Side-chain replacements in a minibinder against a Vibrionaceae pilin

The target is a pilin from Vibrionaceae, with the sequence: MNEWKKGLVLFSAMLSPLAMADWQVDVNFEIDRAGKHQRAQSSVSLIPGEETILFENSQQHGVLIGKAELLEVTADEVKISLLIQEQCSDGKWRTIMSPVVQAGLNAPTSIECANTQRDELASLKVEITSV

The starting design is a 76-residue minibinder: GRPINVPEGFYVDLEPDEIVELRFTKPVPSPDPNEHPTATLYGRYAKDEEPEYLLVDPDGNEHPIDSLSEIRSILQ

Folding the sequences together gives this model.
């Protein structure tokens, strides 16, 4: 610790341990569209009330982005909003899936969406842990 | 009971001719730590139509439901 940080140490003493708790989300996303496969995997820490990018994969025809936000945190559950979207070639965004899940810790969830008209199968696996 | 992963909301962008079939697979608490029972929610979404849901509990019983808010009470 150097001299400039001595004045800043006071902010740490004012924060409760619960306000600094780390929530981690582990995400595995796969999408098969017309025989083409994309995969994204991410393990990130979340801060309640803040939207966090899980992954951003650029492909020849657009961008695939995954985002998450903790909406509510209780003693043993969280409410998490997830957003998986792609930017199409015309620049417009399409939401592939956006679940809101009330989840317990260490309890993985699997979400699959099939869209026959797009020849599309998307799979999202999510698990939340506290560190 | 104990925390159960449940879907509380779901959104997807749909064109008028599209149907999305949804499958949520989730764990259900068990008093036996060596058992890992699951429940499955099936959903069908079409543009400008009410979603259709079927919940299958870990014993294989089927529960048609009108709202995602029903899941927690059925699985408890």
């Amino acid at each position: 610790m150097n001299e400039w940080k001595k004045g800043l140490v006071l902010f740490s003493a004012m924060l409760s341990p619960l306000a600094m708790a780390d929530w981690q989300v582990d995400v595995n996303f796969e999408i098969d569209r017309a025989g083409k496969h994309q995969r994204a995997q991410s393990s990130v820490s979340l801060i309640p009330g803040e939207e966090t990018i899980l992954f951003e994969n650029s492909q020849q025809h657009g961008v695939l982005i995954g985002k998450a936000e903790l909406l509510e945190v209780t003693a043993d559950e969280v409410k998490i909003s997830l957003l998986i979207q792609e930017q199409c070639s015309d620049g417009k965004w399409r939401t592939i899936m956006s679940p809101v899940v009330q989840a317990g810790l260490n309890a993985p969830t699997s979400i699959e969406c099939a869209n026959t008209q797009r020849d599309e199968l998307a799979s999202l696996k999510v698990e939340i842990t506290s560190v | 009971g104990r925390p159960i992963n449940v879907p509380e909301g779901f959104y997807v962008d749909l064109e008028p001719d599209e149907i999305v079939e949804l499958r949520f697979t989730k764990p259900v608490p068990s008093p036996d730590p060596n058992e890992h029972p699951t429940a499955t929610l099936y959903g069908r979404y079409a543009k400008d139509e009410e979603p259709e849901y079927l919940l299958v509990d870990p014993d294989g019983n089927e529960h048609p439901i009108d709202s995602l808010s029903e899941i927690r009470s059925i699985l408890q």

All structures and effects on binding here are a prediction model's estimates, not measurements.

The first mutant is N5->S/E8->K/R23->L. The binder's loop residue N5 hydrogen-bonds to the target's G104, A107 and T109, while E8 and R23, on its first and second strands, form salt bridges with the target's K79 and E112. Predicted affinity falls sharply, and the model cannot place the binder reliably. Removing both bridges and putting a lysine near K79 are plausible causes.

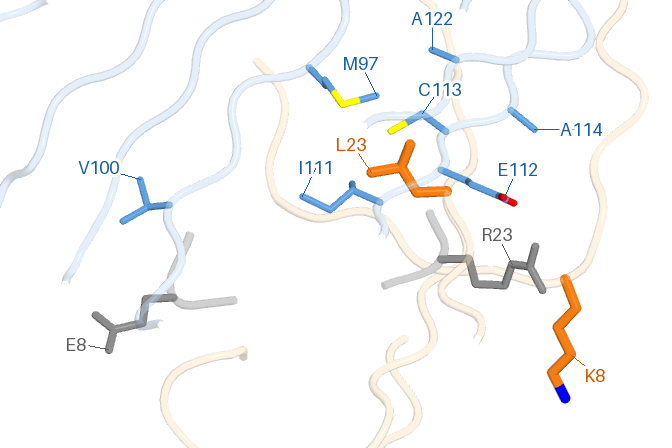
R23->L and E8->K on the earlier pose near the target's V100 and E112, with old side chains gray, new ones orange and target residues blue. Only one of the repeated predictions is pictured each time, with dashes for its possible hydrogen bonds; only those that persist from model to model count as bonds in the text.

R2->K/E18->I alters two loop residues. R2 has no lasting target contact, whereas E18 hydrogen-bonds to the target's N115 and pairs with its R118. The mutant is predicted to bind much more weakly. I18 rests against the target's Q117, and the binder's E15 takes over the bridge to R118, apparently without making up for the lost polar contacts.

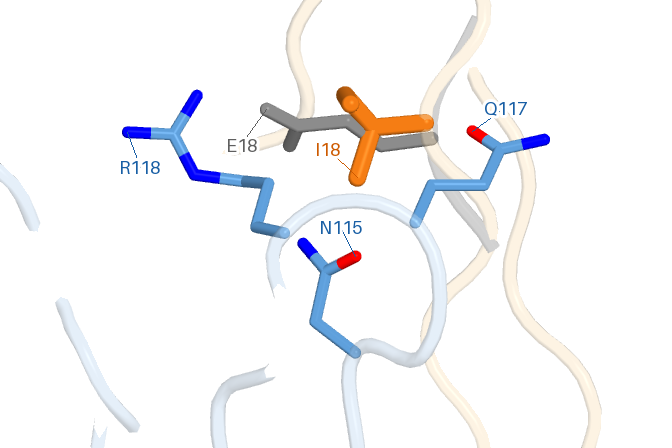
E18->I beside the target's N115, Q117 and R118.

In F10->Y/V12->E/K26->Y, the first-strand F10 lies against the target's M97, P99 and C113. The loop residues V12 and K26 only graze the target, at T95 and I96 and at P108 respectively. Predicted affinity decreases greatly. The binder shifts, Y10 trades the target's P99 for T95 and S98, and the binder's N5 loses contacts. A hydroxyl may suit this nonpolar patch poorly, though the other replacements could contribute.

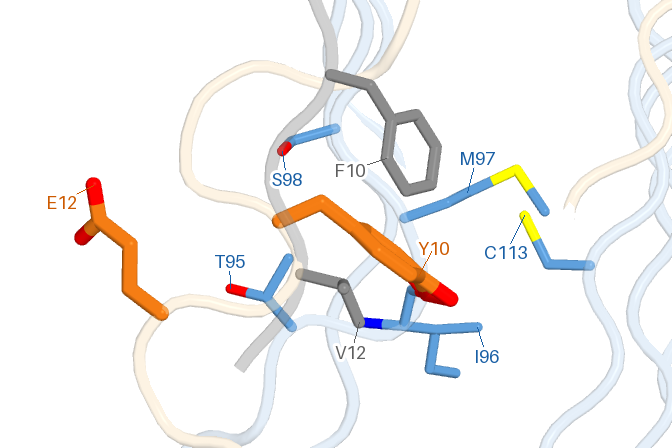
F10->Y and V12->E near the target's T95, M97 and C113, with the old binder laid onto the new pose.

F10->Y/D13->E/D17->A combines the same tyrosine with two loop changes. D13 sits against the target's R94 and hydrogen-bonds to the T95 backbone, while D17 just brushes the target's Q117. By the model, this mutant is far less likely to bind. Y10 hydrogen-bonds to the target's I96 backbone but leaves C113, and E13 makes no lasting contact. The longer acid probably cannot reproduce aspartate's close fit.

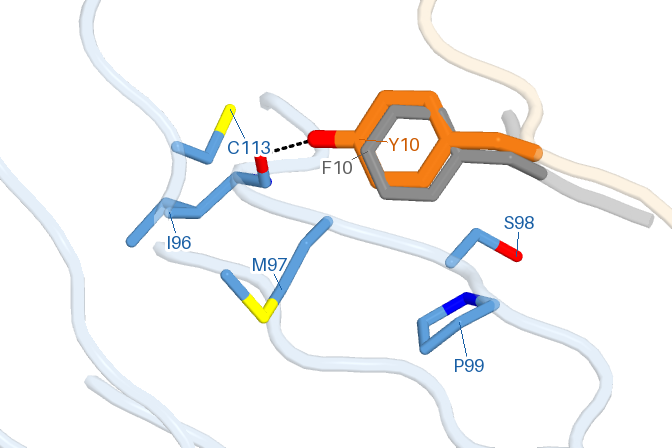
F10->Y among the target's I96, M97, P99 and C113.

P3->K/V20->P replaces a loop proline touching the target's D76 and E77, and a second-strand valine lying on the target's C113 and N115. Predicted affinity falls steeply, with no dependable pose. Proline lacks a backbone NH and restricts the chain's shape, so it may distort a strand that pairs with the target.

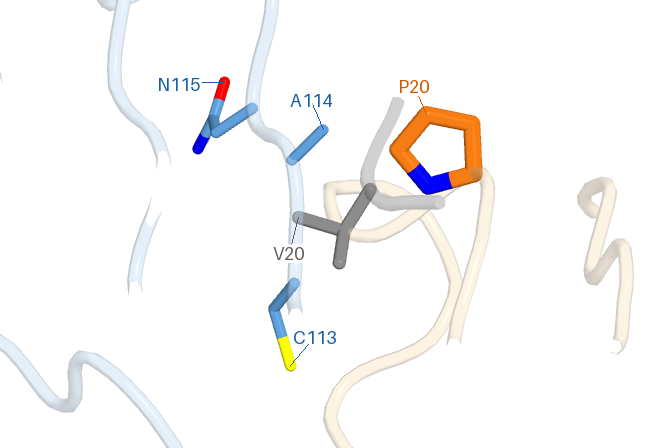
V20->P beside the target's C113, A114 and N115.

F10->K/R72->Y changes the ring covering the target's M97, P99 and C113, along with a helix arginine that bridges to the target's E77. The mutant is predicted to bind far more weakly, and its position is uncertain. A charge on the nonpolar patch is likely to be costly, and tyrosine cannot supply the salt bridge.

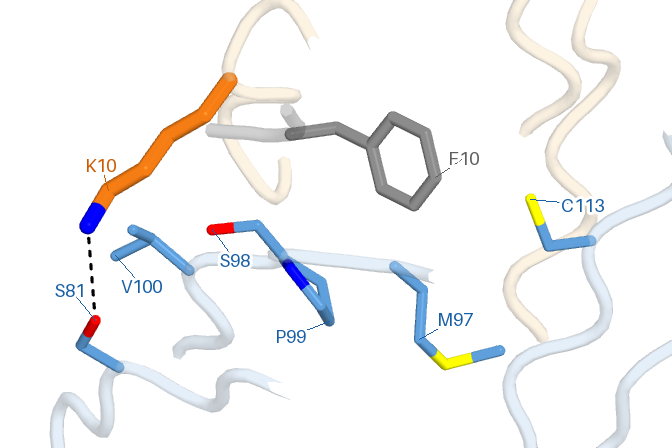
F10->K near the target's M97, P99 and C113.

In E8->N/T25->Y, E8 bridges to the target's K79 and touches V100 and Q102, while the loop residue T25 pairs backbones with the target's S110. There is a large decrease in predicted affinity. N8 hydrogen-bonds to the target's Q102 and Y25 to its E112, but the K79 bridge and the backbone bonds to S110 and Q102 disappear. The new side-chain bonds seem a poor exchange.

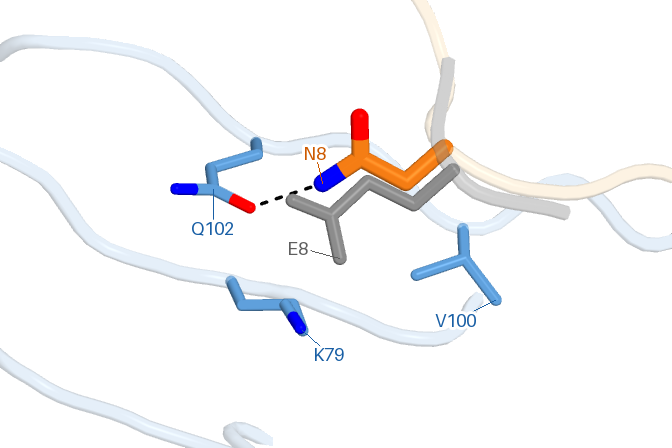
E8->N with the target's K79, V100 and Q102.

P7->H/E18->Y replaces a first-strand proline in faint contact with the target's V100 and V101, and the glutamate that engages the target's N115 and R118. The model finds binding much less likely and settles on no trustworthy arrangement. Losing the acid at 18 may again matter, but the histidine's effect cannot be separated.

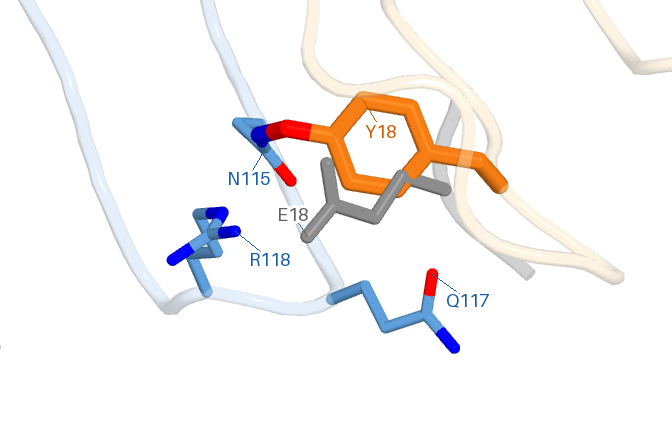
E18->Y near the target's N115, Q117 and R118.

D13->N/R72->P alters the aspartate seated on the target's R94 and T95 and the arginine paired with the target's E77. Predicted affinity falls a long way. N13 still hydrogen-bonds to T95 but loses the backbone pairing and the R94 contact, and P72 no longer engages the target. Both lost charges may count, and proline could also disturb the binder's helix.

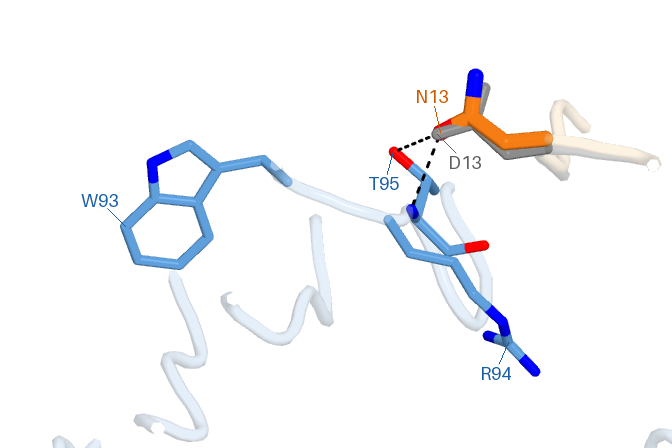
D13->N beside the target's W93, R94 and T95.

In N5->L/G9->V/E15->M, N5 hydrogen-bonds to the target's G104, A107 and T109, the first-strand G9 pairs with the target's V100, and the loop residue E15 skims the target's R118. The mutant is predicted to bind more weakly. V9 keeps its backbone bond and adds contact with V100, while L5 touches the target's A103 and T109 without hydrogen bonding. The loss of those polar bonds is a likely cause.

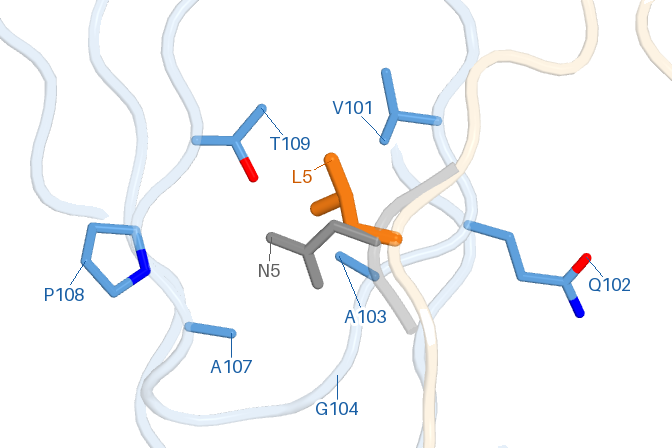
N5->L near the target's A103, G104, A107 and T109.

R2->P/P7->L/T25->E changes the unengaged R2, the proline grazing the target's V100 and V101, and the threonine paired with the target's S110. Predicted affinity rises, and this mutant becomes the running best. L7 rests on the target's P99, E25 keeps the backbone bond, P2 brushes the target's E77, and the binder's N5 gains a bond to the target's P108 backbone. Leucine's added nonpolar contact may help, although no replacement is tested alone.

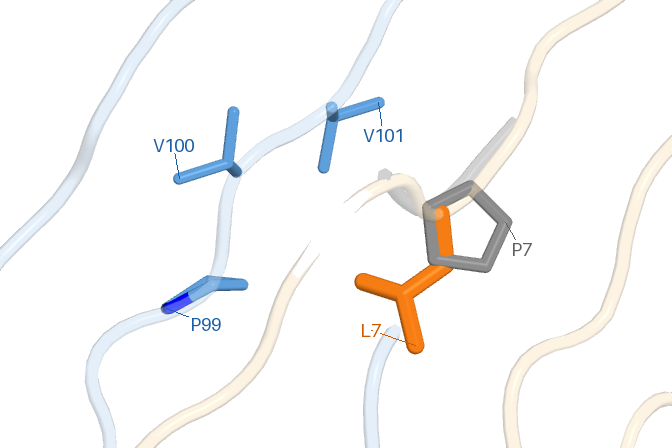
P7->L beside the target's P99, V100 and V101.

Made on this new background, E8->D/D13->E shortens the acid that bridges to the target's K79 and lengthens the one on the target's R94 and T95. Predicted affinity decreases sharply. D8 has no lasting contact, and E13 makes only a backbone bond to the target's S98. Since both charges are conserved, side-chain length appears to matter at one or both sites.

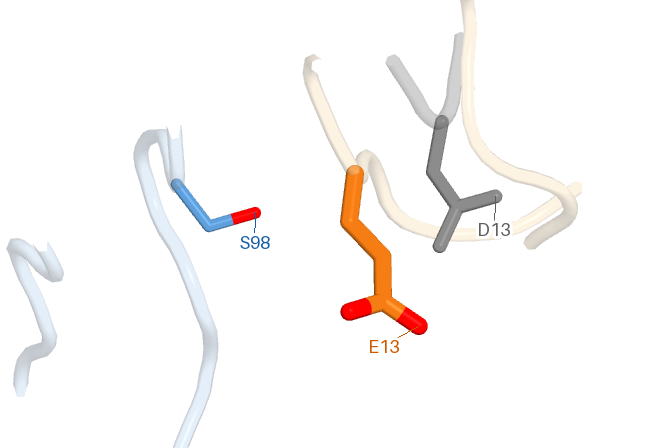
D13->E with the target's S98, the old binder laid onto the new pose.

In I4->V/Y11->V/E18->R, the loop residue I4 lightly touches the target's E77 and Q102. The first-strand Y11 lies on the target's T95 and pairs with S98, and E18 bridges to the target's R118. The mutant is less likely to bind, by the model. V4 contacts the target's E77 and A103, V11 loses T95, and R18 brings a positive charge close to R118. Repulsion and lost packing may both contribute, even though the binder's E15 picks up the bridge.

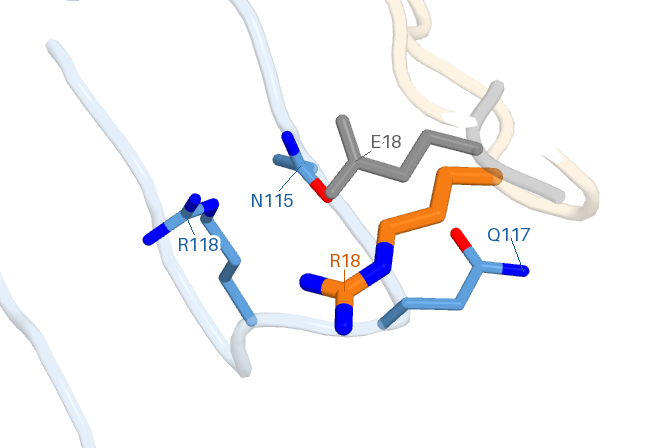
E18->R near the target's N115, Q117 and R118.

E8->D/D13->H/R23->Y alters the acids facing the target's K79 and T95, together with the arginine whose backbone pairs with the target's E112. Predicted affinity falls heavily, and no reliable complex emerges. Changing both ends of the binder's first-strand contact region may loosen its pairing, but without a pose this is conjecture.

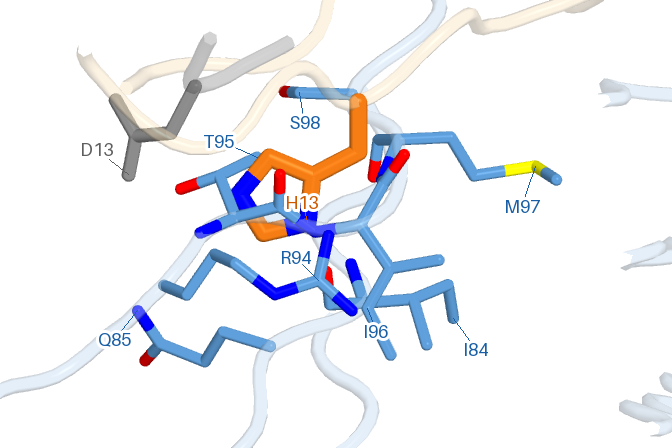
D13->H near the target's R94, T95 and I96, with the mutant laid onto the earlier pose.

In I4->M/G9->S/F24->L, I4 grazes the target's E77 and Q102, G9 pairs with its V100, and the second-strand F24 covers its V101, T109 and I111. Predicted affinity is essentially unchanged, and the running best stays. S9 preserves the backbone bond. L24 gives up V101, but the binder's L22 now meets the target's I111 and C113, perhaps compensating for the smaller side chain.

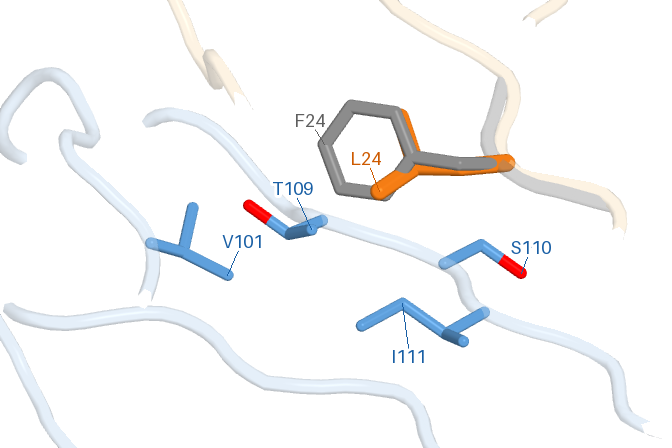
F24->L with the target's V101, T109 and I111.

E25->N/P29->A changes two loop residues: E25 pairs backbones with the target's S110, and P29 has no regular target contact. The mutant is predicted to bind more tightly and is carried forward as the running best. N25 retains the pairing and adds a side-chain hydrogen bond to the S110 backbone. That bond plausibly explains the gain, though A29, still clear of the target, could act through the loop's shape.

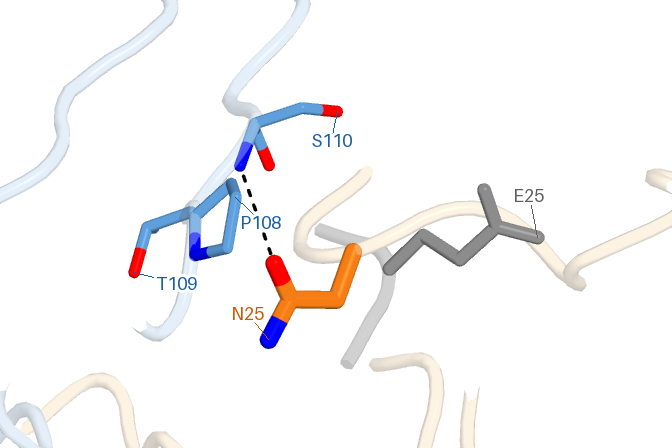
E25->N beside the target's P108, T109 and S110.

E8->Q/E18->S/N25->S replaces the acids paired with the target's K79 and R118 and the asparagine bonded to the target's S110. Predicted affinity decreases. Q8 hydrogen-bonds to the target's Q102, S18 touches its Q117, and S25 keeps only the backbone pairing. The binder's E15 again reaches R118, but the neutral replacements apparently cannot match the original bridges and side-chain bond.

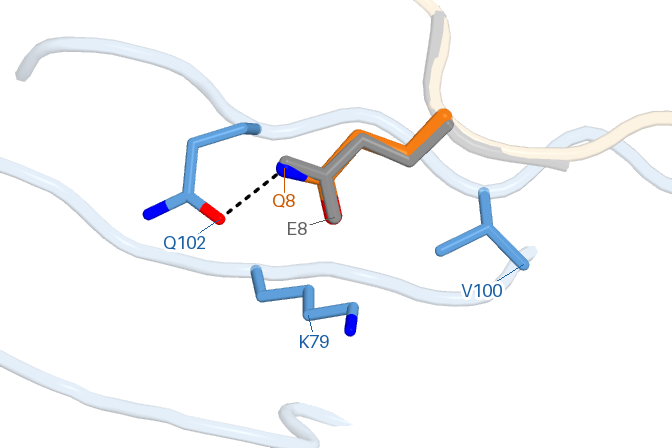
E8->Q with the target's K79, V100 and Q102.

In N5->S/E21->D, N5 hydrogen-bonds to the target's T109 and to the backbone of G104, A107 and P108, while the second-strand E21 pairs with the target's A114. The model predicts weaker binding. S5 keeps the T109 bond but not those to the backbone, D21 stays paired, and the binder's N25 loses its side-chain bond to the target's S110. Either loss might contribute, as might aspartate's lower preference for strands.

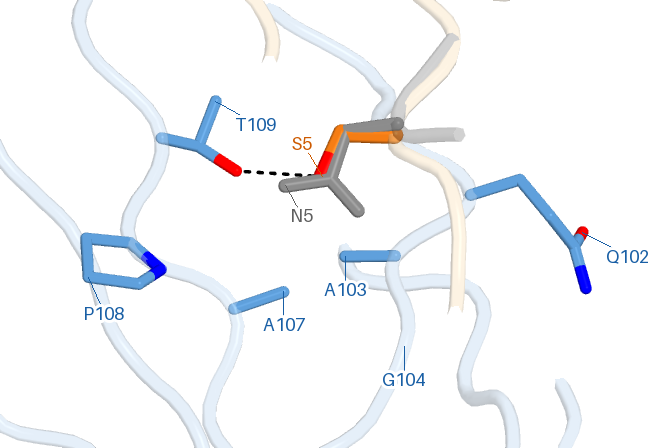
N5->S near the target's G104, A107, P108 and T109.

N5->S/V28->L makes the same change to the asparagine bonded to the target's G104, A107, P108 and T109, this time with a loop valine that has no lasting target contact. Predicted affinity holds about level, and the running best is retained. S5 again bonds only to T109, and L28 stays clear of the target. Serine therefore seems tolerable, which casts suspicion on E21->D in the previous mutant, unless L28 compensates indirectly.

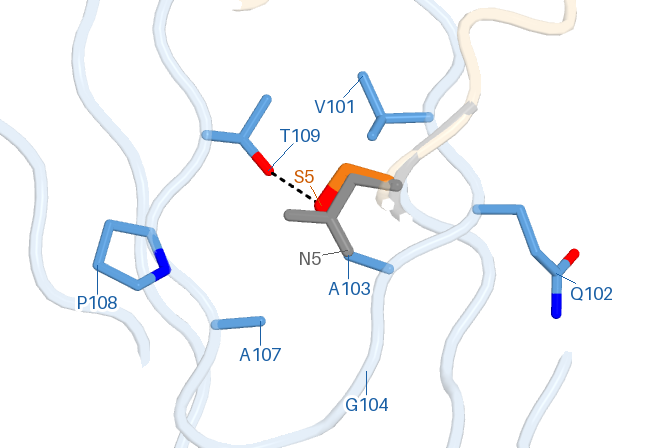
N5->S with the target's A103, G104 and T109.

The best design overall carries R2->P/P7->L/T25->N/P29->A. It has a confidently modelled interface and is predicted to bind far more tightly than the start. Its sequence is: GPPINVLEGFYVDLEPDEIVELRFNKPVASPDPNEHPTATLYGRYAKDEEPEYLLVDPDGNEHPIDSLSEIRSILQ

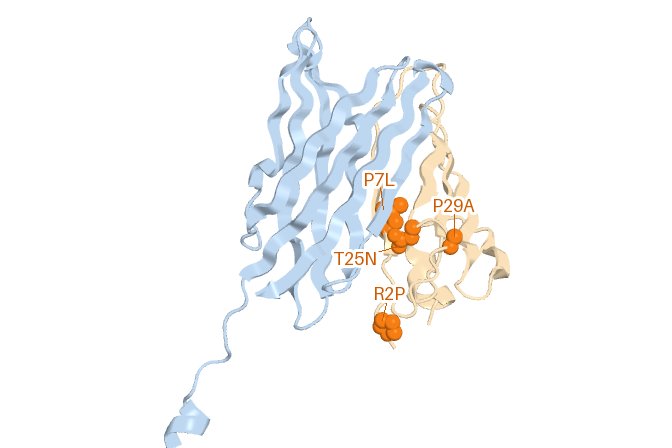
The final complex, with the target pale blue, the binder pale orange and the side chains that differ from the start as orange spheres.

The predictions favor a binder that pairs backbones with two stretches of this pilin: binder residues 6 to 13 with the target's T95 to Q102, and binder residues 21 to 25 with the target's S110 to A114. Nonpolar side chains cover the surface between them, with F10 on the target's M97, P99 and C113, L7 on its P99, V20 on its C113, and phenylalanine or perhaps leucine at 24 on its I111.

Around this core, the model prefers glutamate at binder positions 8 and 18 for the target's K79 and R118, aspartate at 13 for its R94 and T95, and arginine at 23 and 72 for its E112 and E77. Small polar side chains suit positions 5 and 25: asparagine or serine at 5 for the target's T109, and asparagine at 25 for its S110 backbone.

The predictions argue against removing, reversing or resizing the acids at binder positions 8, 13 and 18, placing a hydroxyl or charge at 10, and putting proline at 20 or 72. Every mutant changes several residues, so these preferences are firmest where the same pattern recurs with different partners.